Student: The target is a DUF126 domain-containing protein from a Desulfurococcaceae archaeon. Where does the starting nanobody sit on it?

Target: MPRGSQVSQVKIYEVSRVYGSDNVCGVLRVSVRPFSFLGDVVVESGEVRGVGSVARSVLVVPALVGSTVGPYVLYALGKRGLAPKALITRSIDPTLVAGCVLANVSLYRLVSNAVDFNELKALEGLDACVEDNKLRVGLLR

Starting binder: EVQLVESGGGLVQTGDSLRLSCAASGSLSSIVIMAWFRQAPGKQRELVARVDSSGSTAYADFAKVRFTISRDTAKQTVYLQMSSLRPEDTAVYYCAVIQGELTYWGQGTQVTVSS

The two are predicted to dock like this:
Amino acid sequence: MPRGSQVSQVKIYEVSRVYGSDNVCGVLRVSVRPFSFLGDVVVESGEVRGVGSVARSVLVVPALVGSTVGPYVLYALGKRGLAPKALITRSIDPTLVAGCVLANVSLYRLVSNAVDFNELKALEGLDACVEDNKLRVGLLR
Amino acid sequence: EVQLVESGGGLVQTGDSLRLSCAASGSLSSIVIMAWFRQAPGKQRELVARVDSSGSTAYADFAKVRFTISRDTAKQTVYLQMSSLRPEDTAVYYCAVIQGELTYWGQGTQVTVSS
Repeated sequence: MPRGSQVSQVKIYEVSRVYGSDNVCGVLRVSVRPFSFLGDVVVESGEVRGVGSVARSVLVVPALVGSTVGPYVLYALGKRGLAPKALITRSIDPTLVAGCVLANVSLYRLVSNAVDFNELKALEGLDACVEDNKLRVGLLR
Repeated sequence: EVQLVESGGGLVQTGDSLRLSCAASGSLSSIVIMAWFRQAPGKQRELVARVDSSGSTAYADFAKVRFTISRDTAKQTVYLQMSSLRPEDTAVYYCAVIQGELTYWGQGTQVTVSS
């Protein structure tokens, strides 16, 4: 068992990969509200309302809204090195997929219907890794 | 197998302070999150603050200035020091322990802040 695997995860969530890497790790960032790239993101800094910086993070949001211009915003973040490493959400449409491809953001569907995003927010800032169709949140050492 | 008992709630006036306590019985993991949530009538339960086993803390925006979370590892107890209380802080405050892929909840303690 690798060192990270021996440090118990605090929570594990079921996910399925839509695009990108089979394995990705970063700091967990969570939005408890539906997320809008146009309305919630400051492209120049990568700051997201209610979340903070999402650069190189594993970002989990319950839903995305206002996706018509989302690919452009996500692409702009990617060009600045400010995009998350991974985006995990419940509903995924082709426009979101296109944005993630352009920005080189790994994209996963959150499979479990029982996820409480307010509870998940308590885990924000911990290490998160997606591997084997699971999001594992905890301390990696 | 973890049981949580909150205490310290009550009726106070705007501007007052309160200290909430939550004692955990049972075995706590070396990898654990202890947290305070609150729920006002008709609203969803929301995170107030949390502390992890390394002592690292995080706060909701409304709590960053006025509230402090701390823990006593030997007593398996987490505290929430609330200052400059406002009527909008009125809620049931819940203690939570997150470990072993489970979340354990206390029964809650009422905090009511009058004008």

Tutor: On the helix spanning N118 to L123 and nearby strands and loops, numbering each chain sequentially. The binder's framework residues F37, R45 and L47 meet that helix, while its CDR loops also reach target V10, K11, L126 and L139. Every structure and binding effect here is computed, not measured.

Student: Does I31D+I98F+T103V make the binder–target association less stable?

Tutor: Yes, it is predicted to be far less stable. In the parent sequence, the best design so far, I31 contacts target L139, I98 lies against target V10, K11 and L123, and T103 hydrogen-bonds to target E119. The variant has no reliable placement, and no single swap can be blamed.

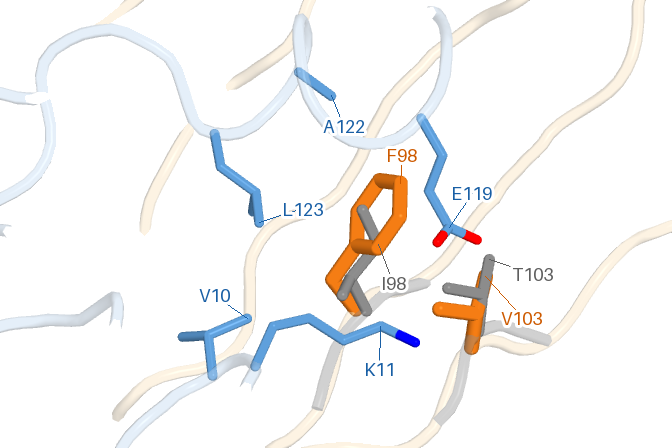
I98F and T103V laid onto the parent's pose near target V10, E119 and L123, with old side chains gray, new ones orange and target residues blue. Each close-up shows one of several predicted models, with close polar atoms joined by dashes; the text goes by what most predictions agree on, which may be fewer bonds.

Student: Tell me whether S53I affects how the binder binds the target.

Tutor: It seems to: predicted binding weakens sharply. S53 in CDR2 only grazes target L139, which doesn't explain why isoleucine leaves the binder without a dependable pose.

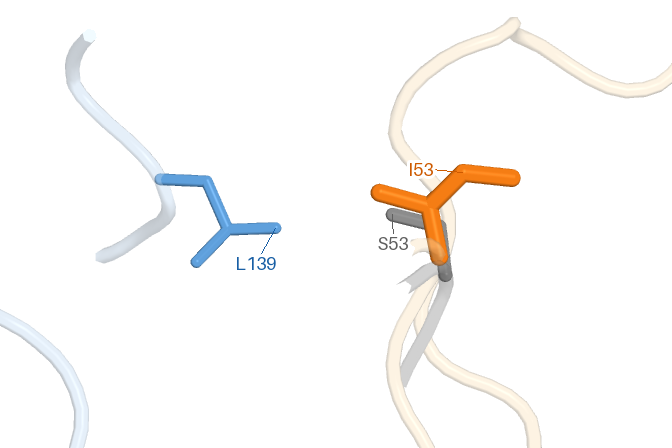
S53I beside target L139.

Student: Does E101W bring about stronger binding than the parent sequence has?

Tutor: No, modelled binding is far weaker. E101 in CDR3 pairs its backbone with that of target V10 and rests against I12. With tryptophan the placement becomes uncertain, perhaps because the ring is too bulky here.

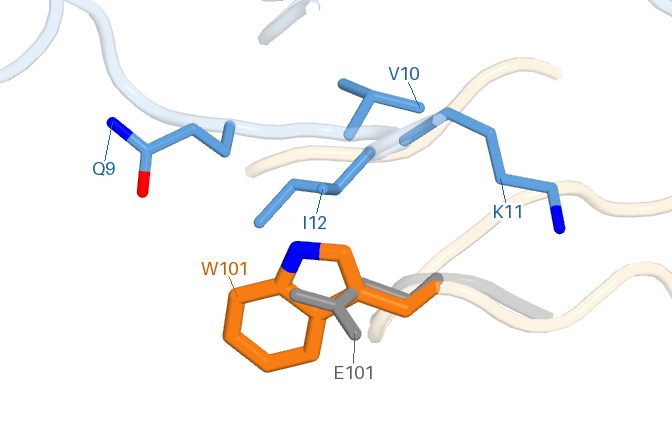
E101W with target Q9, V10, K11 and I12.

Student: Does R50S destabilize the association?

Tutor: Yes, predicted stability falls steeply, and no clear pose emerges. R50 in CDR2 hydrogen-bonds to the backbone of target A122 and E124. Serine is probably too short to reach them.

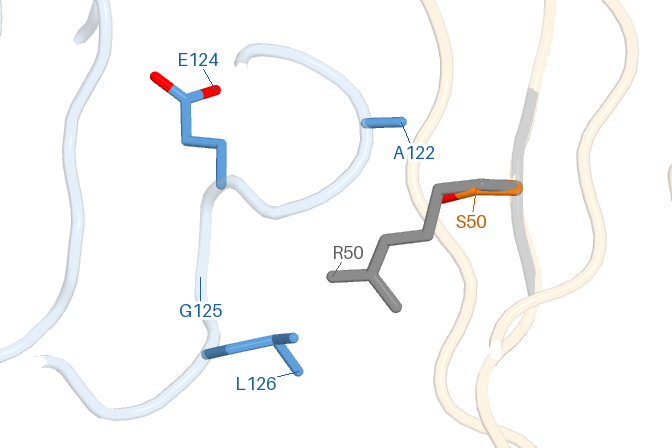
R50S laid onto the parent's pose near target A122 and E124.

Student: Does I98Y affect binding?

Tutor: It seems to: predicted binding improves, and this becomes the parent sequence. The CDR3 tyrosine keeps isoleucine's contacts with target V10, K11 and L123, adds E119 and A122, and hydrogen-bonds to the E119 backbone. A ring with a polar tip plausibly anchors it against the helix. Binder V32 also gains contact with target L139, and T103 a hydrogen bond to target K11, while I31 leaves target L139 and E101 loses its backbone pairing.

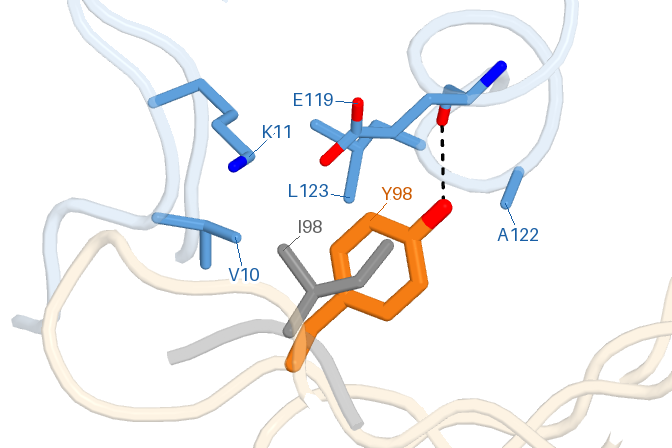
I98Y among target V10, K11, E119, A122 and L123.

Student: Does R50I+E101M+T103Y give stronger binding than this parent?

Tutor: No, binding is expected to be far weaker, with no trustworthy pose. Losing the hydrogen bonds of binder R50 and T103 could be responsible, but the swaps aren't separated.

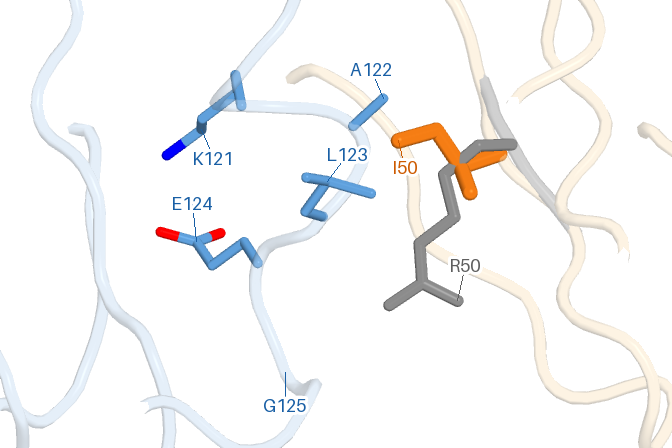
R50I laid onto the parent's pose near target A122 and E124.

Student: Does S30K make the association less stable?

Tutor: No, computed stability is about the same, so the parent stays. S30 in CDR1 brushes target S8, whereas lysine lies against Q6. That loop contact apparently adds little.

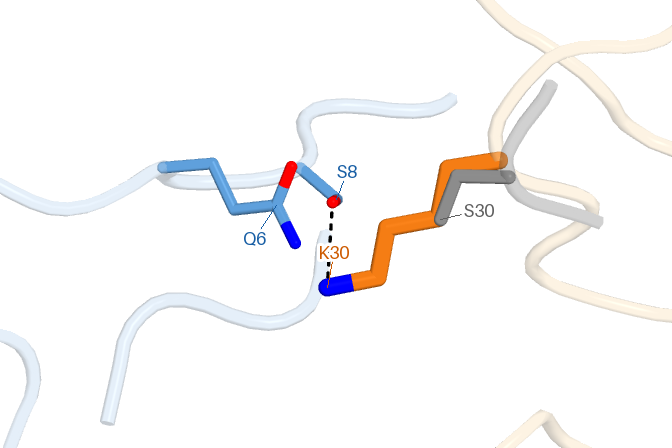
S30K with target Q6 and S8.

Student: Tell me whether E101S affects binding.

Tutor: It seems to: predicted binding weakens. Glutamate rests on target V10 and I12; serine instead has a hydrogen bond from its backbone to target K11, and binder Y98 loses contact with that lysine. The new bond may not repay the lost packing in this background.

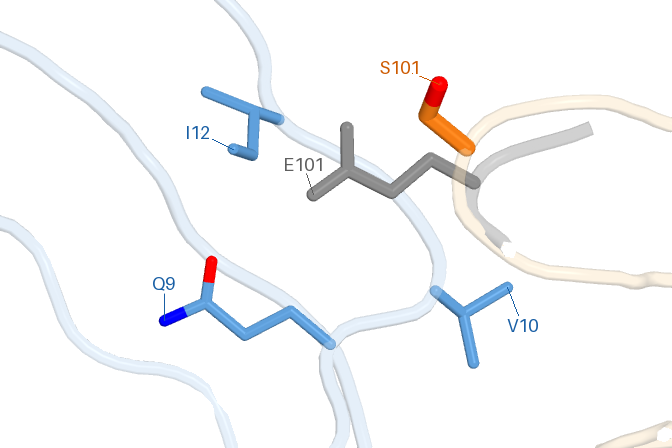
E101S near target Q9, V10 and I12.

Student: Does T103V bring about stronger binding?

Tutor: No, modelled binding weakens. Valine still touches target E119, but threonine's hydrogen bonds to K11 and E119 disappear, as does binder Y98's contact with K11. The side chains are similar in size, suggesting that the hydroxyl matters.

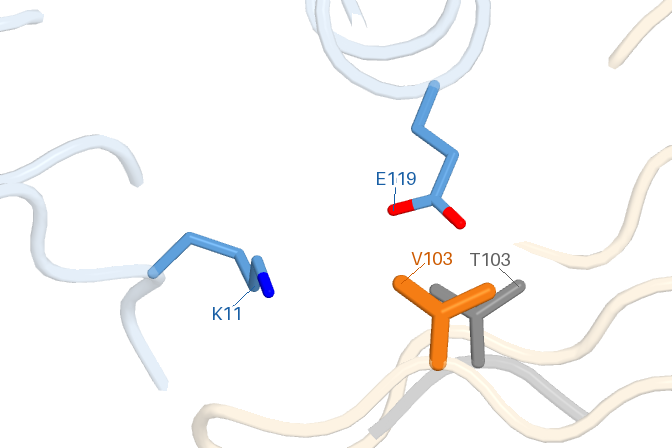
T103V with target K11 and E119.

Student: Does V32H+D52M+Y98F make the complex less stable?

Tutor: Yes, far less stable in the prediction. Binder M52 settles against target L126, which aspartate only skims, but H32 loses valine's contacts with target V10 and L139. F98 stays on the helix yet loses target V10, K11 and the bond to the E119 backbone. Contacts shift elsewhere too, so the cause can't be pinned on one swap.

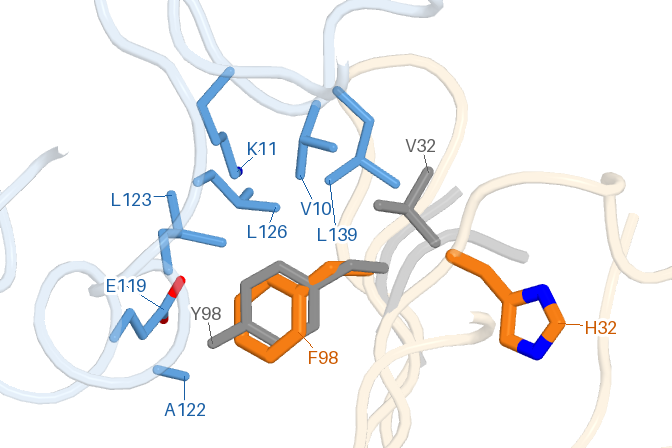
Y98F and V32H with target V10, K11, E119 and L139.

Student: Does T103D change how the binder binds?

Tutor: It seems to: predicted binding weakens greatly, leaving no convincing pose. Threonine's hydroxyl can bond with both target K11 and E119, whereas aspartate probably repels E119.

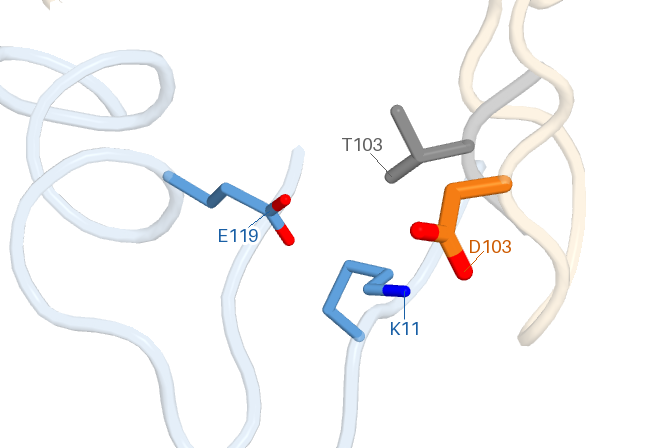
T103D beside target K11 and E119.

Student: Does T103R strengthen binding?

Tutor: No, computed binding is far weaker and the placement uncertain. Arginine could complement target E119, but it may be too long for threonine's spot, or repel target K11.

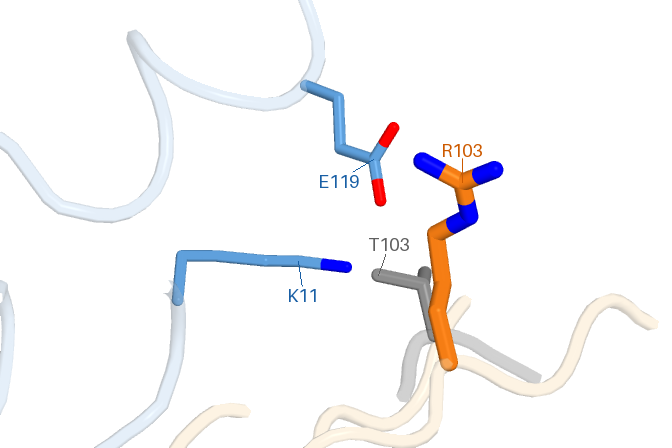
T103R laid onto the parent's pose beside target K11 and E119.

Student: Does V32F+R50Y+T103E make the association less stable?

Tutor: Yes, predicted stability drops sharply, with no reliable pose. The swaps enlarge a side chain facing target V10 and L139, remove the backbone-binding arginine and put an acid near target E119. Any of these could contribute.

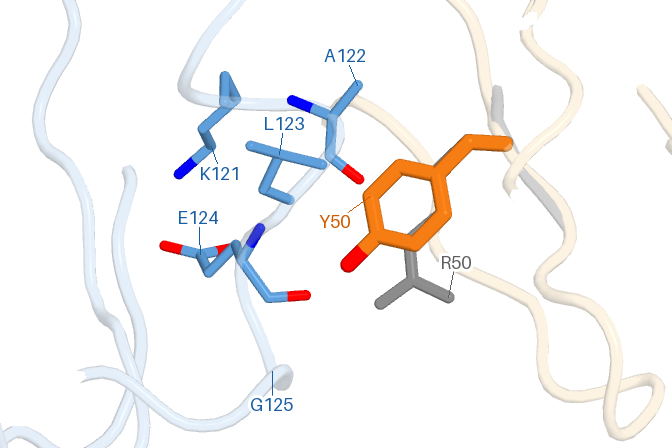
R50Y laid onto the parent's pose near target A122 and E124.

Student: Tell me whether I31D+Y98Q+E101S affects binding.

Tutor: It seems to: modelled binding weakens greatly, and the binder sits differently. Q98 leaves the helix for target L139, hydrogen-bonding to its backbone, while S101 pairs backbones with target V10. Binder position 31 has no lasting contact before or after. Losing tyrosine's hold may allow the shift, though that swap isn't isolated.

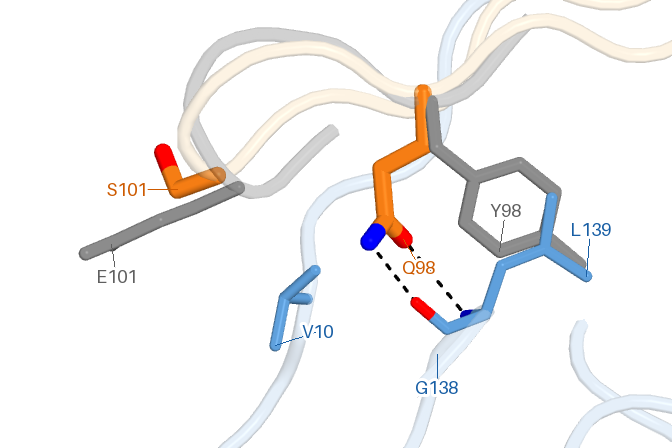
Y98Q and E101S near target V10, G138 and L139, with the old binder laid onto the new pose.

Student: Does D52T+A58L+E101S bring about stronger binding than the parent's?

Tutor: Yes, stronger binding is predicted, and all three swaps are kept. In CDR2, T52 skims target L126 as aspartate does, and L58 lightly touches target K121 and E124, where alanine has no steady contact. S101 again trades packing for a backbone bond to target K11, and binder I33 gains contact with target L123. Since E101S alone is unfavorable, one or both CDR2 swaps probably make the difference, though their faint contacts don't explain how.

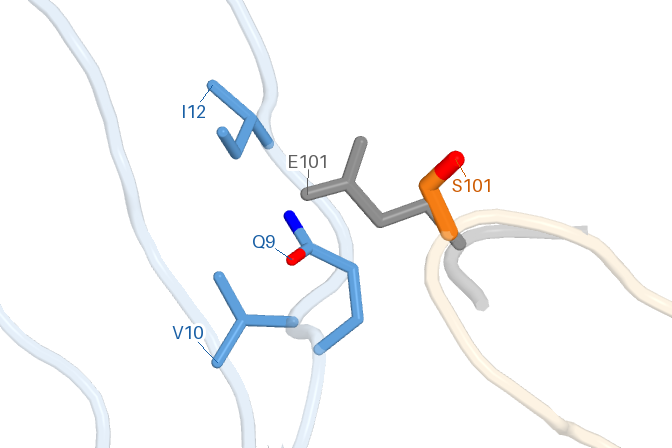
E101S with target Q9, V10 and I12.

Student: Which design is best overall?

Tutor: The one carrying D52T+A58L+I98Y+E101S. It is predicted to bind far better than the starting design, with a confidently modelled interface.

Final binder: EVQLVESGGGLVQTGDSLRLSCAASGSLSSIVIMAWFRQAPGKQRELVARVTSSGSTLYADFAKVRFTISRDTAKQTVYLQMSSLRPEDTAVYYCAVYQGSLTYWGQGTQVTVSS

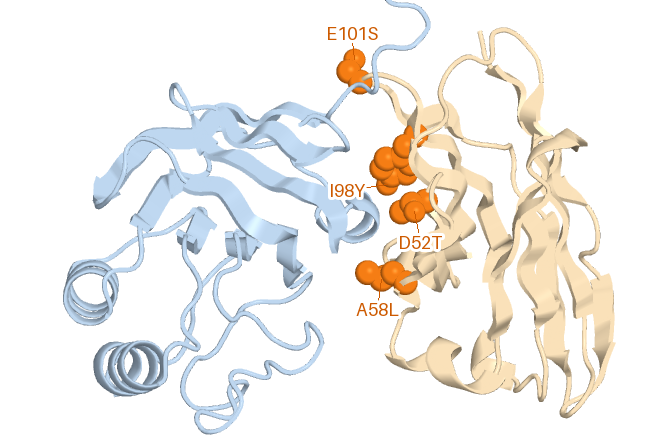
The whole final complex, with the target pale blue, the binder pale orange and the side chains changed by D52T+A58L+I98Y+E101S as orange spheres.

Student: What does this target want from a binder?

Tutor: The predictions favor packing around its helix, secured by hydrogen bonds. On the binder, that means tyrosine at 98 to reach the target E119 backbone, arginine at 50 for the backbone of target A122 and E124, and threonine at 103, with its small hydroxyl-bearing side chain, between target K11 and E119. Binder V32, I33, F37 and L47 supply nonpolar contacts, and R45 bonds through its backbone to target N118, though none of these is tested alone. Serine at 101 is favored only alongside T52 and L58.

The predictions argue against shortening R50, putting a charge at 103 or removing its hydroxyl, and introducing tryptophan at 101 or isoleucine at 53.